Interviewer: The target is Alkyl hydroperoxide reductase/ Thiol specific antioxidant/ Mal allergen, from Shewanellaceae.

Target sequence: MRLLKSALLFILFAGNLQAAEVLNVAPNFNLADPQGKMHTLAEYKGKPMIIHFWATWCPYCKKLQPGLESLRKEYANTDLQILGISFNEDEGAMPAETLKKRGIGFPTLINGESAAKSYGVPGTPTTVFINRGGEIVWVTNISDPNDPNLNAATEFILKN

Starting minibinder: QELILRINQLIKRFLFIIGDRILDRIESRMRNYIYENFEDEEEKKEELEKARKILKKIRRIIWRIVQRMYRIVDRITILLLQ

Modelled complex:
């Protein structure tokens, strides 16, 4: 009972802030792909989306990426979008070439520091699930490529 | 199920904001100390560079803590959804 009352007070405090309600809406971004073409969140409007925040030097990102590639292949006949956003890279990093060498077929944007901050990304890997309404459903630091919650969250954003 | 996920995301955003504000406060205190205790411009520049290196380490620690908190919040959320 007391733990529930404490949780309710925390929820009511956070829920009364106008900024808290706006936080569910996925922040915009305007980031280059490796060829220099600019991309924005608006290009994905109405589509369920997974954003993978990563860096080439991140070993847990390397561990996770085959799992995200499996999702891309499993849901290839849907409108699911999977997009990498690389950030916090060392000079000379080659994110698209790194994904290619790893057998990863989803695209990546680069220099994503501003997006990482606006999306509340504390580090890598961070996976963001966005529904068709453009709302963030889940921000997770899962690194296990076989974690069943990756598939469950994908199913959730496909239906909602 | 959707309410539990919304609470999960609100808690994480709050944790992220707290981490960001802690780092801002630390940076401000380090900058103010240097400006109050050093008059020579070259000494200020040297001390600011030392502070930048220290802040980089502190920033890494704070974000690792926030990442761990995100994982705890997810574990609790997954248990509640079962």
């Amino acid at each position: 009972m007391r733990l529930l009352k404490s949780a309710l007070l925390f929820i009511l405090f956070a829920g009364n802030l106008q900024a808290a309600e706006v936080l569910n809406v996925a922040p915009n971004f305007n980031l280059a792909d490796p060829q220099g073409k600019m991309h924005t969140l608006a290009e994905y409007k109405g589509k369920p989306m997974i954003i993978h925040f990563w860096a080439t030097w991140c070993p847990y990102c390397k561990k996770l990426q085959p799992g995200l590639e499996s999702l891309r292949k499993e849901y290839a006949n849907t409108d699911l979008q999977i997009l990498g956003i690389s950030f916090n890279e060392d000079e000379g990093a080659m994110p698209a070439e790194t994904l290619k060498k790893r057998g990863i077929g989803f695209p990546t944007l680069i220099n994503g520091e501003s997006a990482a901050k606006s999306y509340g990304v504390p580090g890598t890997p961070t996976t963001v699930f966005i529904n068709r309404g453009g709302e963030i459903v889940w921000v997770t630091n899962i690194s296990d490529p076989n974690d069943p919650n990756l598939n469950a969250a994908t199913e959730f954003i496909l239906k909602n | 199920q959707e309410l539990i996920l919304r609470i999960n995301q609100l808690i994480k955003r709050f944790l992220f904001i707290i981490g960001d504000r802690i780092l801002d406060r630390i940076e401000s205190r380090m900058r103010n100390y240097i400006y109050e205790n050093f008059e020579d411009e070259e000494e200020k520049k040297e001390e600011l560079e030392k502070a930048r290196k220290i802040l980089k380490k502190i920033r890494r620690i704070i974000w690792r803590i926030v990442q761990r908190m995100y994982r705890i919040v997810d574990r609790i959320t997954i248990l509640l959804l079962q």

Designer: Every structure and outcome here is computed by a predictive model, and none is measured.

Interviewer: What does N8V do, in the binder's first helix?

Designer: It is predicted to destabilize the complex. N8 only grazes target W138, and valine finds no lasting contact. Binder L10 gains target L23, but binder L5 leaves target F156 and binder D74 stops resting against W138, so the cost may be indirect.

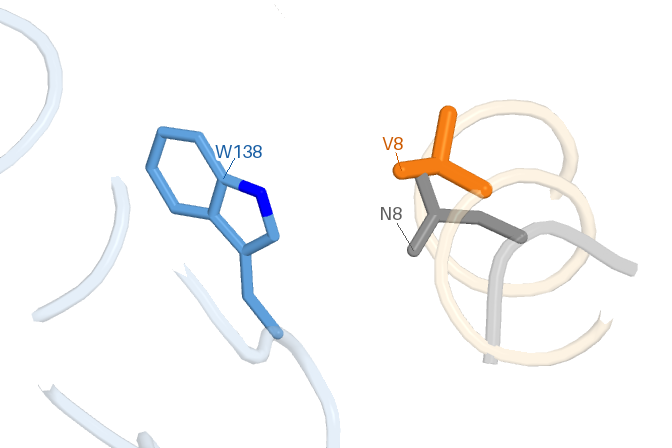
N8V beside target W138, with the old side chain gray, the new one orange and target residues blue. These views use one predicted model apiece and draw its polar contacts as dashes; the discussion ignores those that don't recur across predictions.

Interviewer: And F16Y, further along that helix?

Designer: The prediction is essentially unchanged. Either ring lies against target K117, G120, V121 and P122, so the added hydroxyl seems to contribute little. We keep F16.

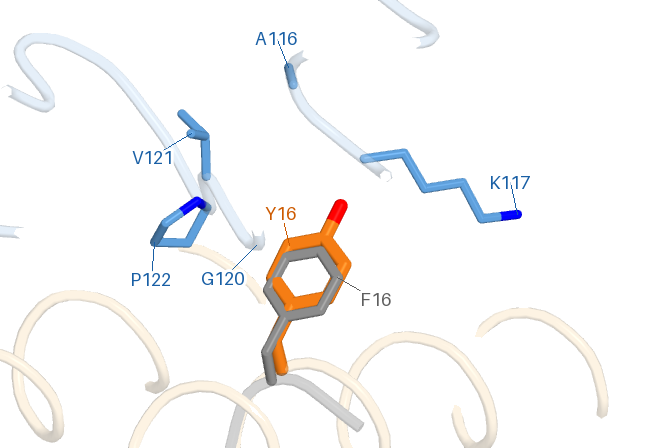
F16Y with target K117, G120, V121 and P122.

Interviewer: What about K12Y?

Designer: That mutant is expected to be a much weaker binder. K12 hydrogen bonds to the backbone of target V139, and with tyrosine the model cannot place the binder reliably. A rigid ring probably cannot reach that strand as the flexible lysine does.

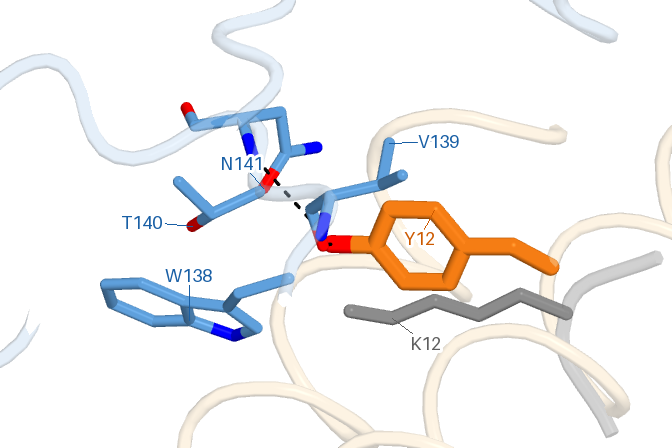
K12Y near target W138, V139, T140 and N141.

Interviewer: How do R13Y and D20R fare together?

Designer: They come out far behind in the prediction. Binder R13 lies against target L23 and hydrogen bonds to the backbone of S118, while binder D20 brushes target K117. The mutant has no dependable binding arrangement. Arginine might repel that lysine, but the two mutations cannot be separated here.

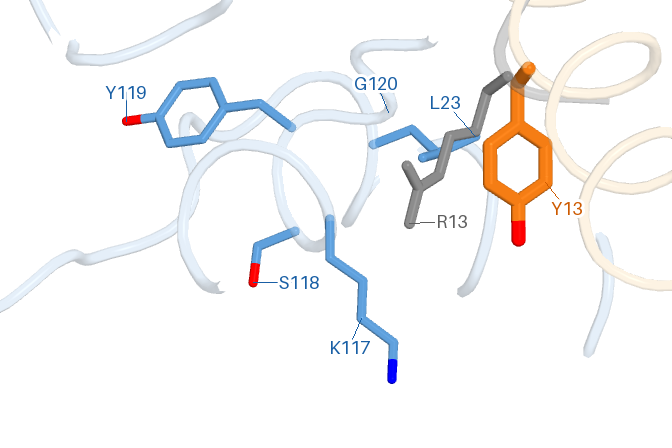
R13Y with target L23, K117 and S118.

Interviewer: What happens with I78Y, in the second helix?

Designer: It comes out about level. Tyrosine keeps isoleucine's contact with target N149 and adds W138, while binder L5 loses target F156. Gain and loss may cancel, and the starting design remains the best design so far.

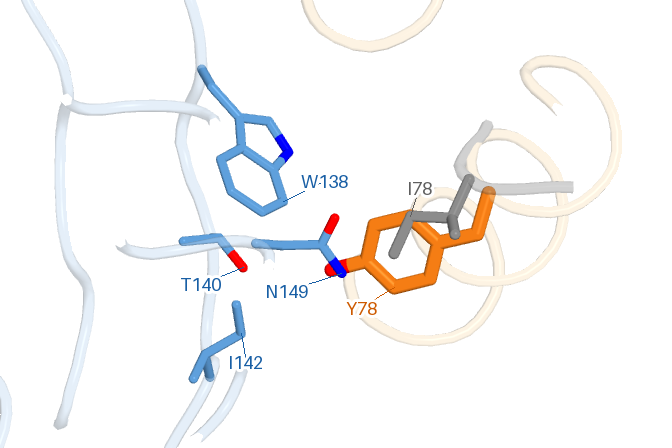
I78Y with target W138 and N149.

Interviewer: And W63T, in the same helix?

Designer: It is a poorer predicted binder. Threonine still touches target P122, and binder Q67 gains a backbone hydrogen bond to target N141. Presumably the small side chain covers the proline less well than tryptophan's broad ring.

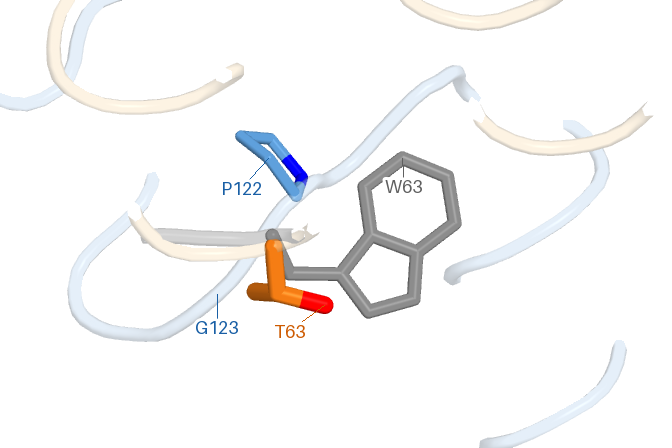
W63T beside target P122 and G123.

Interviewer: What does shortening a side chain with Q9N do?

Designer: It is predicted to stabilize the complex. Q9 lies along target V137, W138 and V139, bonding to the V139 backbone. Asparagine instead hydrogen bonds to target N24 and the I136 backbone, and binder Q67 gains a backbone bond to target N141. The shorter amide may let the helices settle more comfortably. This becomes the best design so far.

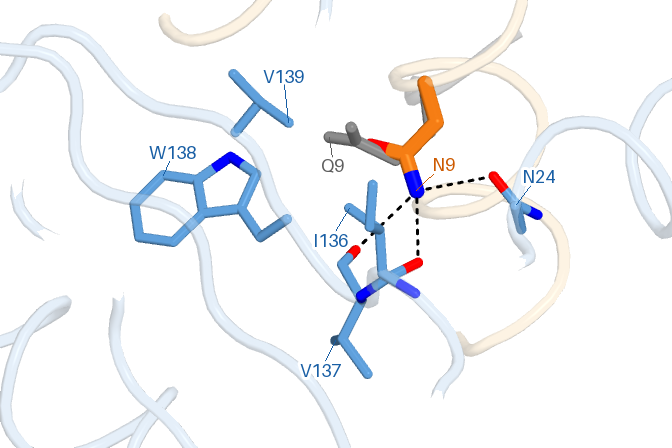
Q9N with target N24, I136, V137, W138 and V139.

Interviewer: On that background, what about R13Y with Q67M?

Designer: The mutant is expected to be a stronger binder, and both mutations carry forward. Y13 gives up arginine's bond to the target S118 backbone and rests on L23. M67 keeps target P122 and G123, adds T124, and lies against N141 in place of a backbone bond, plausibly because a flexible, nonpolar chain fits that loop.

Binder L5 and N9 also gain target W138, and binder N8 bonds to the V139 backbone. Binder N9 and D74 lose their bonds to target N24 and W138 respectively, and binder D20 loses a salt bridge with target K117. Neither mutation can take sole credit, but Y13 is evidently tolerated in this setting.

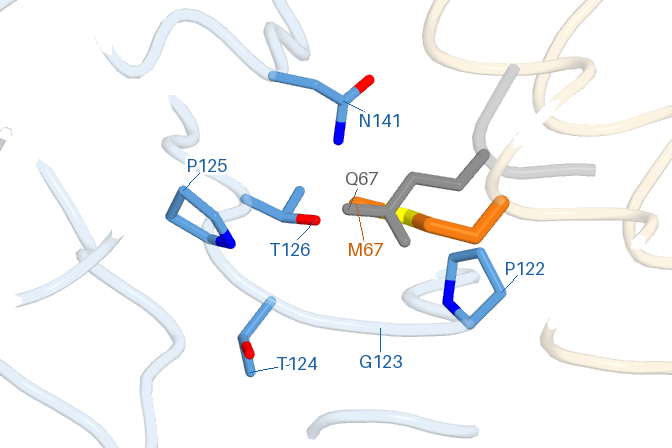
Q67M with target P122, G123, T124 and N141.

Interviewer: What is the effect of D74F?

Designer: It is predicted to destabilize the complex severely. Binder D74 hydrogen bonds to target T140 and the backbone of N141 and I142. Phenylalanine can make none of those side-chain bonds and may be too bulky, which could explain why no trustworthy complex emerges.

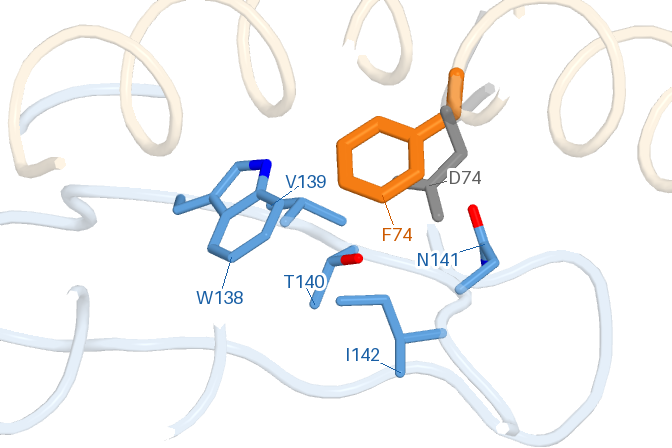
D74F laid onto the earlier design's pose, with target T140, N141 and I142.

Interviewer: And R6K, which preserves the charge?

Designer: It comes out behind in the prediction. R6 hardly reaches target N24, whereas lysine forms a salt bridge with target E21. Binder N9 gains a bond to target I136 and binder D74 engages W138, but binder N8 and N9 lose the V139 backbone, and N9 leaves W138. Those losses seem to outweigh the gains.

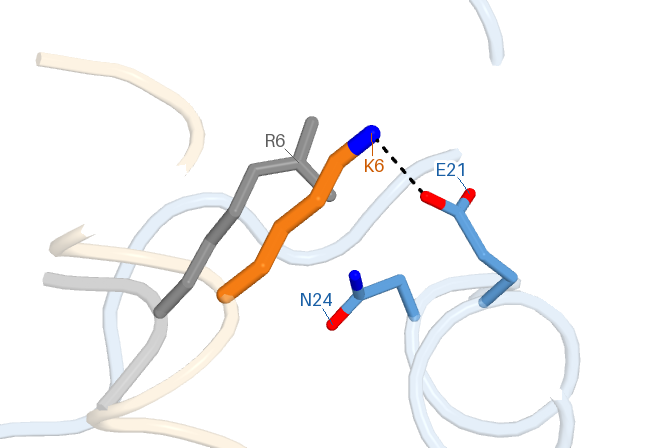
R6K with target E21 and N24.

Interviewer: How does W63T do in the best design so far?

Designer: Again it is a poorer predicted binder. Threonine now hydrogen bonds to the target P122 backbone, and binder R6 pairs with target E135. However, binder L5 and N9 leave target W138, and binder N8 loses V139. Both results suggest that the large ring is worth keeping.

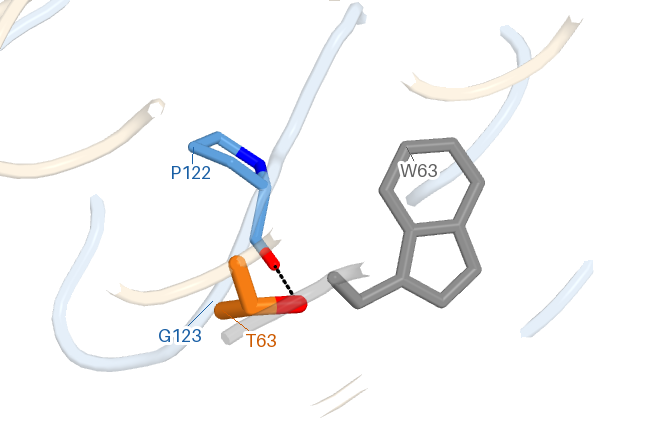
W63T next to target P122 and G123.

Interviewer: What about F14N with Y33E, both in the first helix?

Designer: They make no clear difference to the prediction, so neither is kept. Neither original residue holds a steady contact, nor does E33. N14 touches target A20 and bonds to the E21 backbone, but the binder shifts. Its N8 and N9 lose target V139, and its E2 approaches the like-charged target E135, perhaps offsetting the gain.

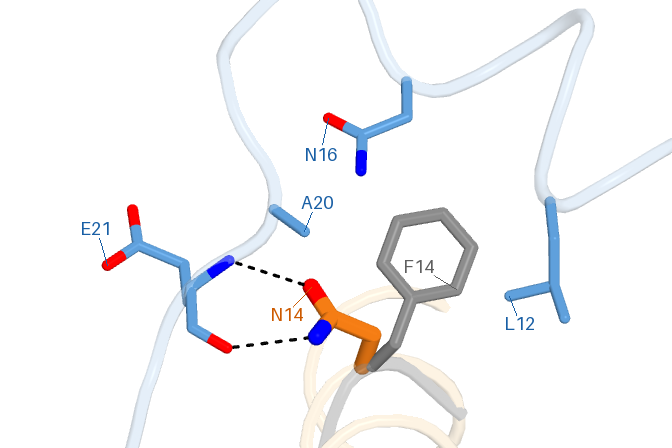
F14N with target A20 and E21, the old binder laid onto the new pose.

Interviewer: And F14N with F16Y?

Designer: That mutant is expected to be a weaker binder. N14 finds no stable partner, and Y16 keeps target G120, V121 and P122 but loses K117. The binder shifts, with its L5 and N9 leaving target W138 and its N8 leaving V139. Each mutation appeared earlier in a neutral mutant, so the blame is unclear.

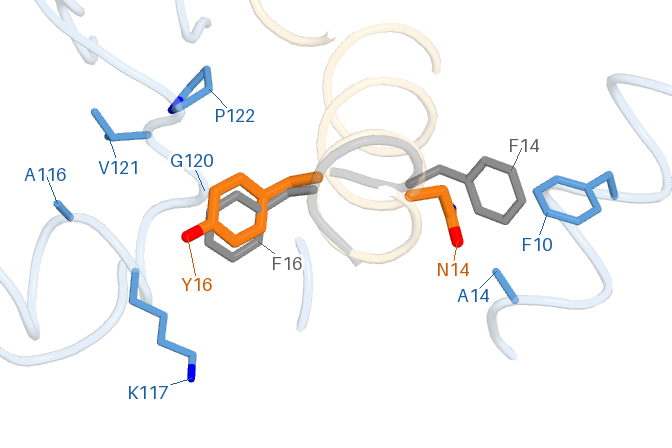
F16Y and F14N with target F10, A14, K117, G120, V121 and P122.

Interviewer: What does removing a charge with D74N do?

Designer: It is predicted to destabilize the complex. Asparagine bonds to target W138 and the V139 backbone, abandoning T140, N141 and I142. Binder L5 and N9 also lose W138. Aspartate's two oxygens, both hydrogen bond acceptors, probably suit that site better than an amide does.

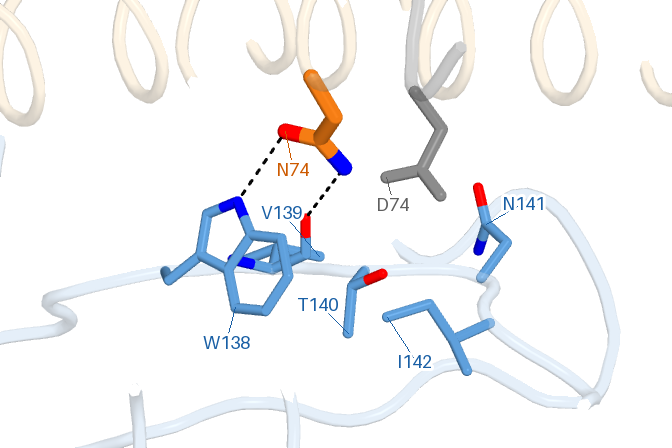
D74N with target W138, V139, T140, N141 and I142.

Interviewer: And R6K together with D74G?

Designer: The pair comes out behind in the prediction. K6, like R6, only skims target N24, and G74 holds no steady contact. Binder K12 loses its bond to target N141, while binder M67 and I78 lose target T124 and I142 respectively. Removing aspartate's bonds probably hurts, but R6K was already unfavorable alone.

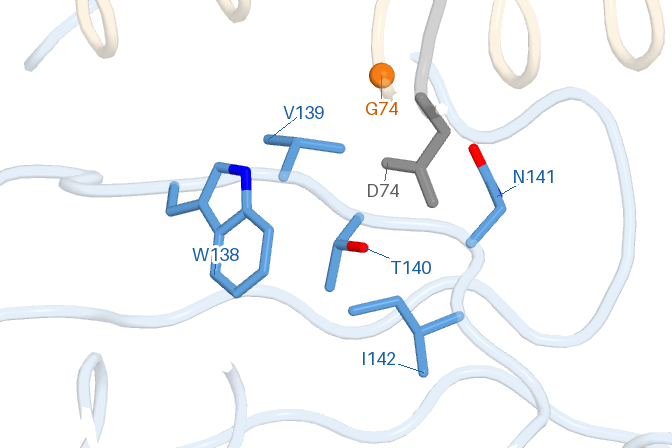
D74G with target T140, N141 and I142.

Interviewer: Which design is best overall?

Designer: The one carrying Q9N, R13Y and Q67M. It is a better predicted binder than the start, with a confidently modelled interface.

Final sequence: QELILRINNLIKYFLFIIGDRILDRIESRMRNYIYENFEDEEEKKEELEKARKILKKIRRIIWRIVMRMYRIVDRITILLLQ

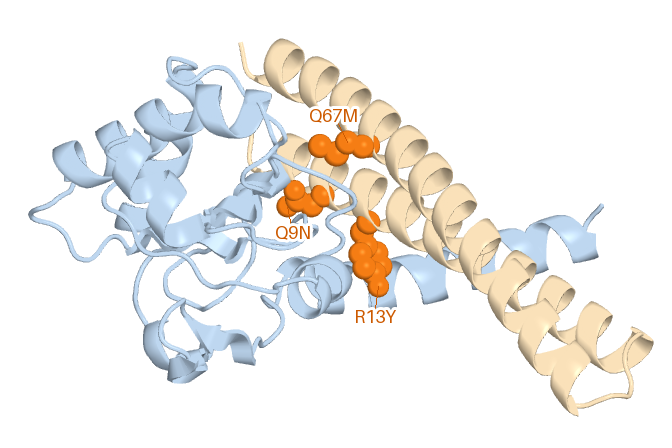
The final complex, with the target pale blue, the binder pale orange and side chains differing from the start as orange spheres.

Interviewer: What does this target want from a binder?

Designer: The predictions favor polar side chains along the target's V137 to I142 stretch. Binder N8, N9 and K12 bond to its backbone, aspartate at 74 holds T140 through I142, and binder L5 and I78 cover W138.

Around the target's P122 loop, they favor broad or nonpolar side chains: binder F16, W63, V66, M67 and Y70. Binder L10 and Y13 cover target L23, though Y13 and M67 are supported only as a pair.

They argue against a ring at binder position 12, replacing D74, shrinking W63, and the N8V and R6K mutations. New contacts tend not to pay off when the binder loses its hold on target W138 and V139.